Mutations in a minibinder against a carboxymuconolactone decarboxylase family protein

The surface this binder covers is mostly helical, with hydrophobic side chains set among arginines, lysines and histidines. It belongs to a carboxymuconolactone decarboxylase family protein from Bacteroidota, and the binder is a helical miniprotein of 85 residues. Every structure and change in binding described here is computed, not measured.

Target sequence: MKDKPPKRFQQFTEKYPEIAKAYFELGEAVHKAGPLDDRTRALVKIAISGASRQEGGFHAHVRKARMLGISKEEIQHVVLLSLPTLGFPTMMMLLSWVDDVFDKD

Starting binder: DRTLAERLVALFDEVAATPDPDEREERLELALYAVDDVSHSSDGAPYSDPDSPDYVSNAQMNELYDLLEEKFGDQPAFRRWLIDN

Predicted complex (target, then binder):
């Protein structure tokens, strides 16, 4: 296999450094803009990525929340809260994505 | 010839081996953005094609995060990454 762009992120940041810098600064500004603590923001990010059906992003936010000490039960409750809005099939998919992070084998 | 998962592990091994703590922190911060790119780039090939060298499975990502916590769990750049992203 010859290769490909194994460094897509690096290629973007090298080609568009001003956009990359602005994007990272935007995230920091948003993060600092209000009073929510680290734990609350982590749970909200799980909800946002779940509602957007972004599997990779959802997994990442669950992994980061776990490393902040947030329990599986708390994360599952965030997903359960989605049921009246997102529906049962989507909620069950999100529960399975939580399991992807916590069920190592 | 390495897969993306293997290149990410090698990148963080190189970061961990950096002797100067300030340089190590800077390298860690940049390398963690690459993990975010892989994590948040769902749905697009090549990340979804298991035969692509750029495919990173769920199990591989779980292992990578465990490795990051093991090697860098007390580093300020890692702690900021968990909180800010």
């Amino acid at each position: 296999m010859k290769d490909k762009p194994p460094k897509r992120f690096q290629q973007f940041t090298e080609k568009y450094p001003e956009i990359a810098k602005a994007y990272f600064e935007l995230g920091e500004a948003v993060h600092k803009a209000g009073p929510l603590d680290d734990r609350t923001r982590a749970l909200v990010k799980i909800a946002i990525s779940g509602a957007s059906r972004q599997e990779g992003g959802f997994h990442a936010h669950v992994r980061k929340a776990r490393m902040l000490g947030i329990s599986k039960e708390e994360i599952q409750h965030v997903v359960l809260l989605s049921l009246p809005t997102l529906g049962f099939p989507t909620m069950m998919m999100l529960l399975s994505w939580v399991d992807d992070v916590f069920d190592k084998d | 010839d390495r897969t993306l998962a293997e290149r990410l592990v090698a990148l963080f091994d190189e970061v961990a081996a950096t002797p100067d703590p300030d340089e190590r922190e800077e390298r860690l911060e940049l390398a963690l953005y690459a993990v975010d790119d892989v994590s948040h780039s769902s749905d697009g090939a090549p990340y979804s094609d298991p035969d692509s060298p750029d495919y990173v499975s769920n199990a591989q990502m779980n292992e990578l995060y465990d490795l990051l916590e093991e090697k860098f769990g007390d580093q300020p750049a890692f702690r900021r990454w968990l909180i800010d992203n």

Each variant is made from the current lead, initially the starting binder, and compared with it. All mutations are in the binder.

1. Q: After Leu82→His, does predicted binding go down? A: Yes, sharply. In the current lead, Leu82 on helix 4 rests against target Lys64, Met67 and Leu68. With histidine, the binder cannot be placed reliably on the target, which suggests that a polar ring suits this largely greasy patch poorly. Leucine stays.

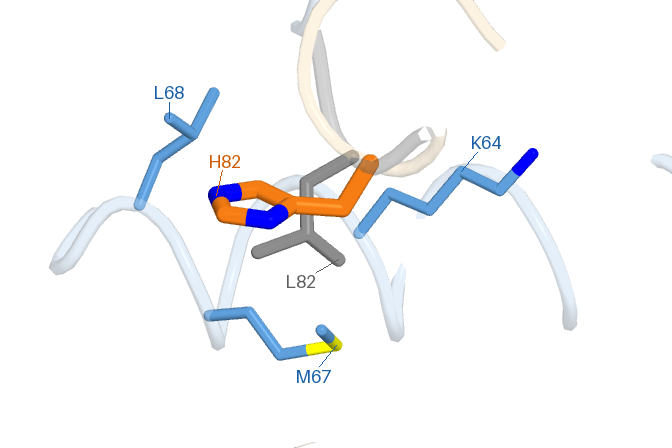
Leu82→His beside target Lys64, Met67 and Leu68, with the old side chain gray, the new one orange and target residues blue. Each close-up shows one of several predicted models, with close polar atoms joined by dashes; the text goes by what most predictions agree on, which may be fewer bonds.

2. Q: Is Leu30→Tyr/Tyr33→Arg predicted to enhance affinity, reduce it or leave it alone? A: To enhance it. On helix 2, Leu30 has no lasting contact, whereas tyrosine hydrogen-bonds to target Thr13. Arg33 keeps the old tyrosine's contact with target Phe24 but not with Phe9. The new hydrogen bond may explain the gain, though neither mutation is tested alone. This variant becomes the current lead.

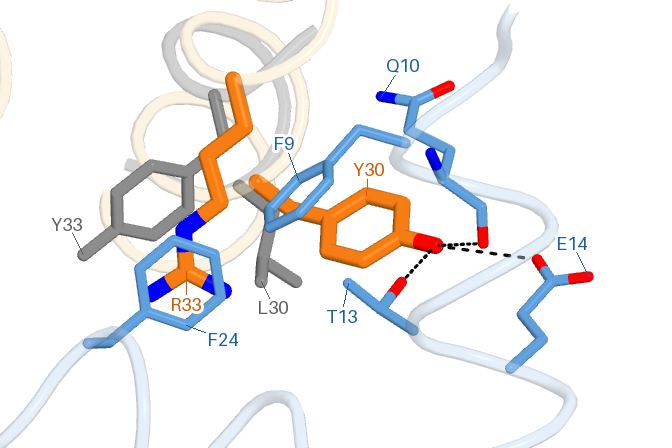
Leu30→Tyr/Tyr33→Arg with target Phe9, Thr13 and Phe24.

3. Q: Could Asp43→Tyr boost binding? A: No, predicted binding stays about level. The binder's loop aspartate touches target Gln54 and hydrogen-bonds to the backbone of Glu55 and Gly56, while tyrosine finds no stable partner. A new backbone hydrogen bond between binder Ser39 and target Gly57 may offset the loss. The mutation is not kept.

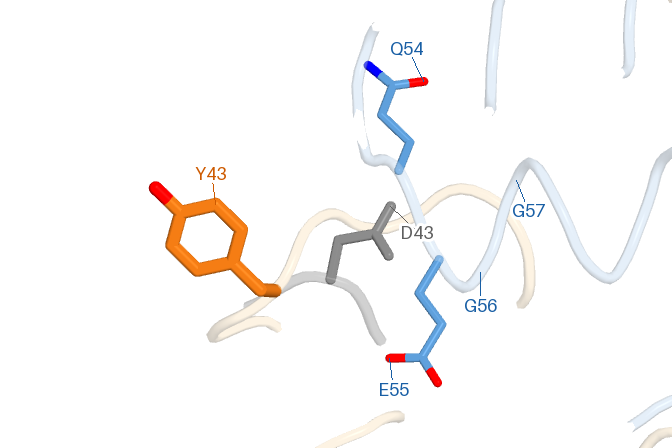
Asp43→Tyr with target Gln54, Glu55, Gly56 and Gly57.

4. Q: Does Arg33→Val/Tyr65→Gln hold the target more tightly? A: Seemingly not; its modelled grip loosens greatly. In the current lead, Arg33 lies against target Phe24, and Tyr65 on helix 3 against target Arg63 and Met67. The variant has no dependable bound arrangement. Smaller side chains may cover both patches less well, but their effects cannot be separated. Both are dropped.

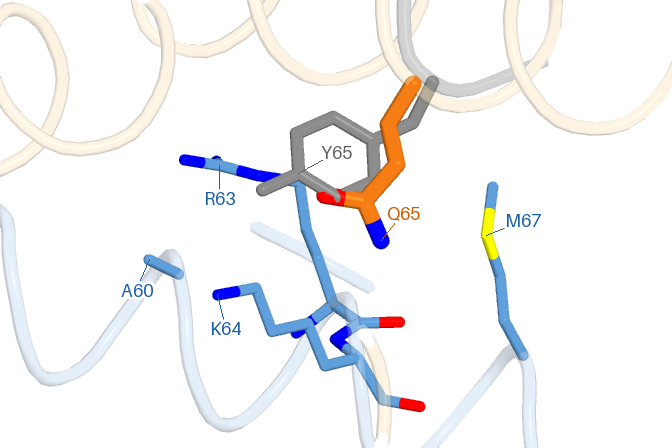
Tyr65→Gln with target Ala60, Arg63, Lys64 and Met67.

5. Q: Before Leu82→Lys/Ile83→Val goes on the order sheet, does it hurt binding? A: Yes, predicted binding suffers. Lys82 still meets target Met67 and Leu68 but loses Lys64, perhaps through repulsion between like charges. Val83 touches target His31, Asp38 and Leu68 without the backbone hydrogen bond that Ile83 makes to His31. Either mutation could be responsible, and neither is kept.

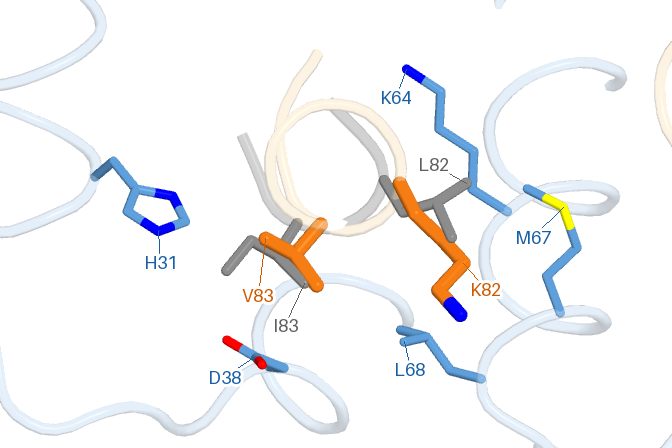
Leu82→Lys/Ile83→Val with target His31, Asp38, Lys64, Met67 and Leu68.

6. Q: Should Asn85→Tyr go into an affinity-maturation round? A: It is optional; predicted binding seems unaffected. The binder's terminal asparagine only grazes target Lys45 and His61. Tyrosine settles against target His31 while binder Asp84 stops packing there, so one contact may simply replace another. The current lead stands.

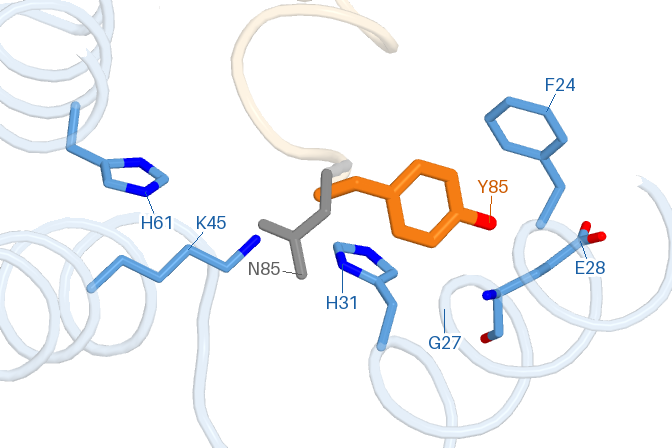
Asn85→Tyr with target His31, Lys45 and His61.

7. Q: After Asp37→Phe, does predicted binding fall? A: No, it rises. Asp37 on helix 2 touches target Phe9 and hydrogen-bonds to its backbone. Phenylalanine gives up that bond but spreads across target Pro6, Arg8 and Phe9, whose rings and carbon chains probably favor a broad nonpolar partner. Binder Ala10 and Glu14 also gain contacts near the target's N-terminus. This variant becomes the current lead.

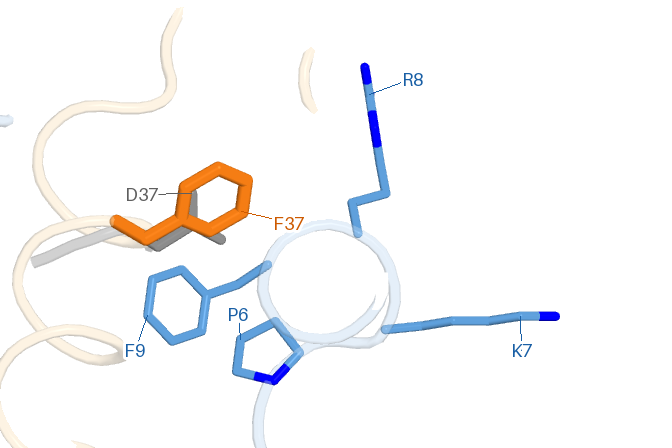
Asp37→Phe with target Pro6, Lys7, Arg8 and Phe9.

8. Q: Does Glu14→Lys/Asn62→Trp count as enhancing, reducing or neutral for predicted affinity? A: Strongly reducing. Glu14 on helix 1 hydrogen-bonds to the backbone of target Lys2 and Asp3, whereas lysine hardly reaches Asp3. Asn62 on helix 3 hydrogen-bonds to target Arg63 and the backbone of Asp100 and Val101; tryptophan offers only packing in that area. Lost hydrogen bonds at either site may be the cost. Both mutations are dropped.

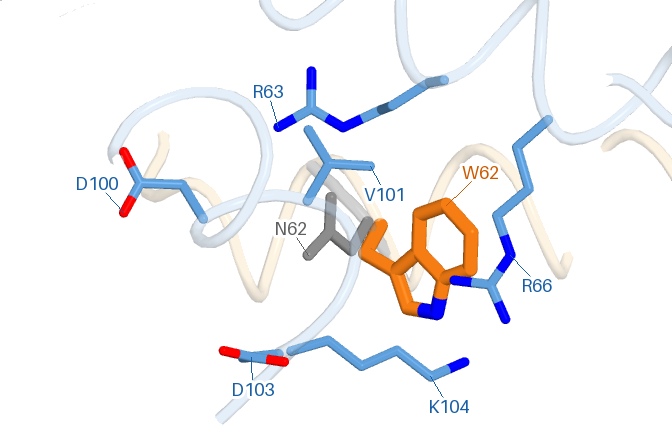
Asn62→Trp with target Arg63, Arg66, Asp100, Val101 and Lys104.

9. Q: Could Tyr30→Leu/Asn62→Asp strengthen binding? A: No, it is predicted to weaken it. Leu30 still touches target Phe9 but loses Pro5 and the hydrogen bond to Thr13. Asp62 forms a salt bridge with target Arg63 but loses the backbone bonds to Asp100 and Val101, plausibly because it lacks asparagine's hydrogen-bond donor. Each mutation's share is unknown, and neither is kept.

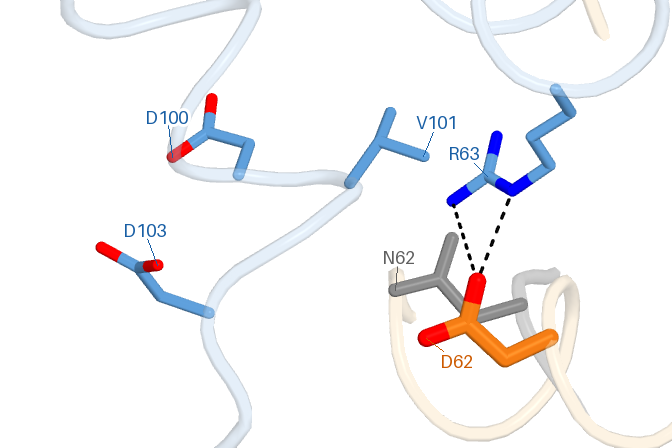
Asn62→Asp with target Arg63, Asp100 and Val101.

10. Q: Does Ala10→Val grip the target more firmly? A: Seemingly not; its predicted hold loosens. Ala10 on helix 1 sits against target Asp3, while valine makes no consistent contact. Binder His40 also loses touch with target Gly57. A branched side chain may fit this close approach less well. Alanine stays.

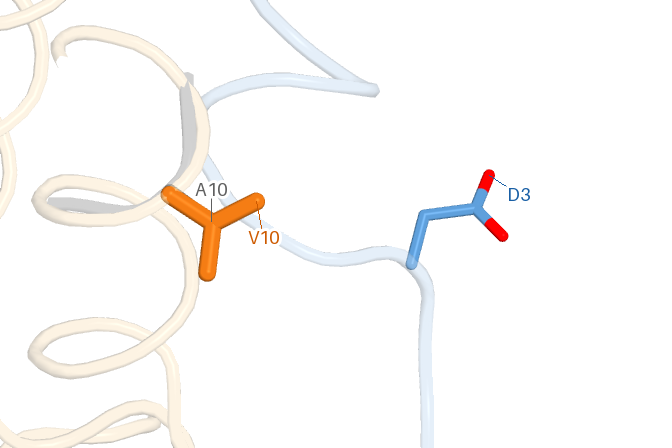
Ala10→Val with target Asp3.

11. Q: Before I order Phe37→Leu, is it expected to harm binding? A: Yes, badly. Of target Pro6, Arg8 and Phe9, all covered by phenylalanine, leucine reaches only Phe9. Binder Tyr30 and Asn62 lose contacts too. Hydrophobic character alone seems insufficient here, and the ring's breadth probably matters. Phenylalanine stays.

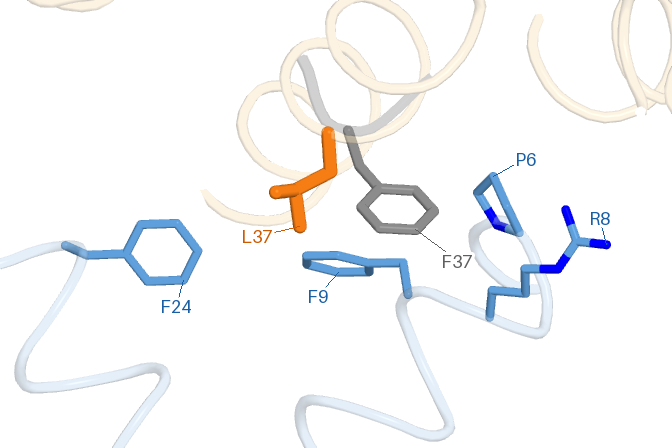
Phe37→Leu with target Pro6, Arg8, Phe9 and Phe24.

12. Q: Does Tyr65→Trp belong in an affinity-maturation round? A: No; it severely undermines predicted binding. Tryptophan keeps tyrosine's contact with target Arg63 and adds Met67, so local contacts do not explain the drop. Farther off, binder Tyr30 loses target Thr13 and binder Arg33 loses target Phe9, hinting that the larger ring shifts the whole binder. Tyrosine stays.

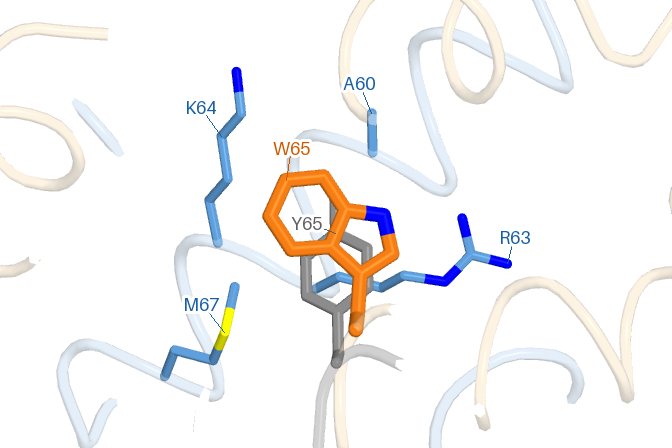
Tyr65→Trp with target Ala60, Arg63, Lys64 and Met67.

13. Q: With Asp36→Tyr/Asp66→Trp, does computed binding go down? A: Yes, a long way. Asp36 on helix 2 forms a salt bridge with target Lys64, and Asp66 on helix 3 another with target Arg66. Tyrosine instead engages target Tyr23 and Phe24, and tryptophan lies on target Arg66 and Met67. These contacts apparently cannot replace the charge pairs, though neither site is tested alone. Both aspartates stay.

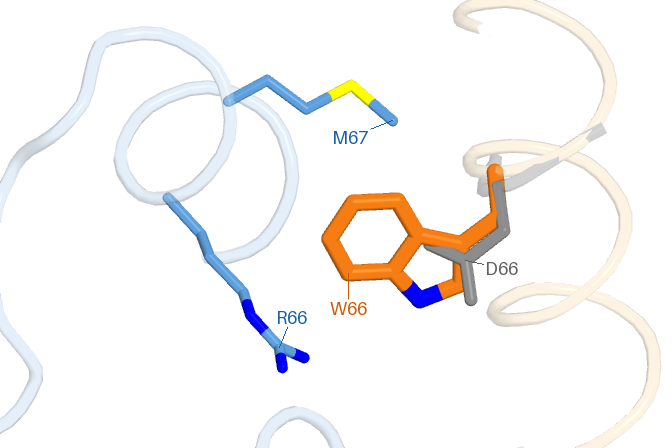
Asp66→Trp with target Arg66 and Met67.

14. Q: How does Phe37→Leu/Leu82→Phe classify: affinity-enhancing, affinity-reducing or neutral? A: Strongly reducing, by prediction. In the current lead, Phe37 covers target Pro6, Arg8 and Phe9, and Leu82 covers target Lys64, Met67 and Leu68. The variant yields no trustworthy complex. Phe37→Leu is already very costly alone, so the harm from a ring at position 82 is uncertain. Neither mutation is kept.

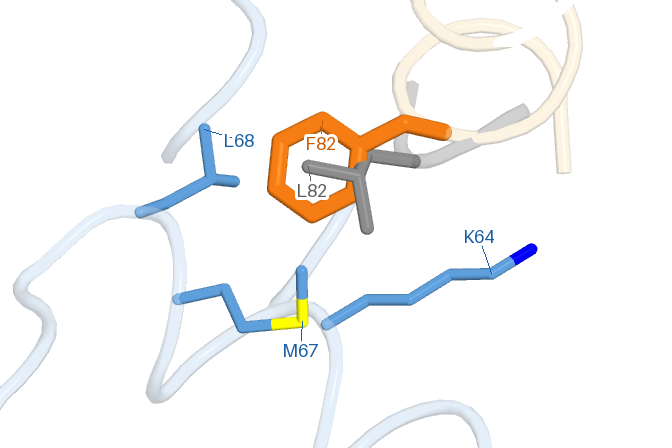
Leu82→Phe with target Lys64, Met67 and Leu68.

15. Q: Might Tyr65→Asp/Asp84→Thr improve binding? A: No, predicted binding declines. Asp65 adds a salt bridge to the existing contact with target Arg63 and also touches Met67. In the binder's tail, Thr84 removes a like-charge pairing with target Glu28 and trades a hydrogen bond to target His31 for a backbone bond to Lys45. These mostly reasonable contacts do not explain the decline. The current lead stands.

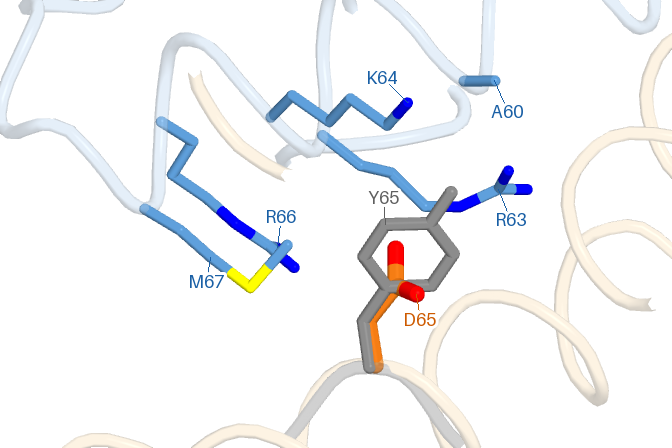
Tyr65→Asp with target Arg63, Lys64, Arg66 and Met67.

16. Q: Does Leu8→Gln/Arg33→Thr cling more tightly to the target? A: Apparently not; its modelled grip weakens. Leu8 on helix 1 merely brushes target Pro6, and glutamine has no regular partner. Arg33 spans target Phe9 and Phe24, while threonine reaches only Phe24. Helix 1 also loses contacts with target Asp3 and Pro5, so shorter reach or a disturbed helix could be responsible. Both mutations are dropped.

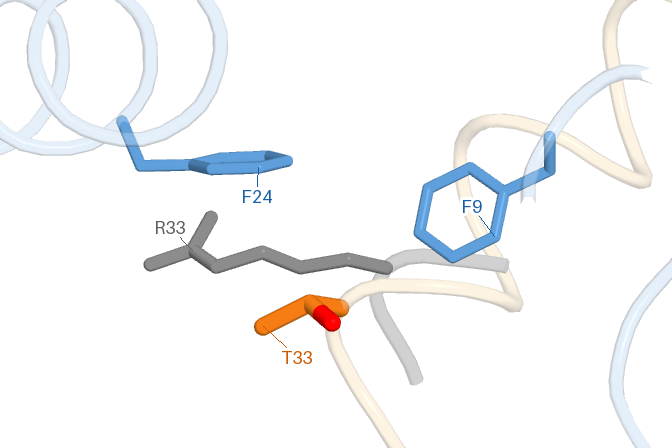
Arg33→Thr with target Phe9 and Phe24.

17. Q: Before His40→Tyr is ordered, does it hurt predicted binding? A: No, it helps. Both side chains lie against target Gly57 from helix 2, so the local contact does not explain the gain. Elsewhere, binder Arg7 and Ala10 now touch target Lys4, and Arg7 hydrogen-bonds to the backbone of target Pro5, while contacts with target Lys2 and Asp3 are lost. This rearrangement may contribute. The variant becomes the current lead.

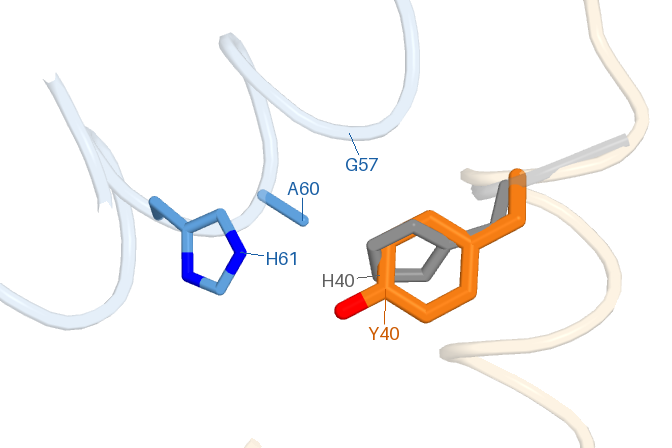
His40→Tyr with target Gly57, Ala60 and His61.

The best design overall carries Leu30→Tyr/Tyr33→Arg/Asp37→Phe/His40→Tyr and is predicted to bind far better than the starting binder.

Final binder: DRTLAERLVALFDEVAATPDPDEREERLEYALRAVDFVSYSSDGAPYSDPDSPDYVSNAQMNELYDLLEEKFGDQPAFRRWLIDN

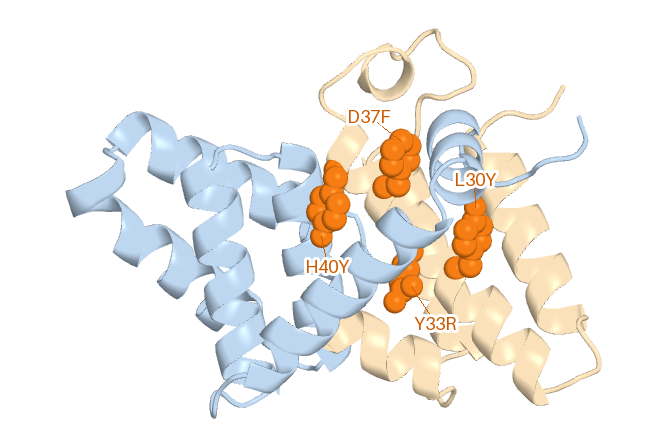
The final complex, with the target pale blue, the binder pale orange and side chains that differ from the start as orange spheres.

For this target, the predictions most clearly favor a broad aromatic ring at binder position 37, across target Pro6, Arg8 and Phe9, and leucine at 82, against target Lys64, Met67 and Leu68. Single mutations also support a small alanine at binder position 10, tyrosine at 40 over target Gly57, and tyrosine at 65 beside target Arg63. Binder Tyr30 and Arg33 are favored as a pair, reaching target Thr13, Phe9 and Phe24.

Less directly, combined mutations support keeping the binder's polar anchors: Asn62 for hydrogen bonds, and Asp36 and Asp66 for salt bridges with target Lys64 and Arg66. Tyrosine at binder position 43 or 85 makes little predicted difference. The predictions argue against histidine at 82, leucine at 37, extra bulk at 10 or 65, and trading the polar anchors for large aromatic rings.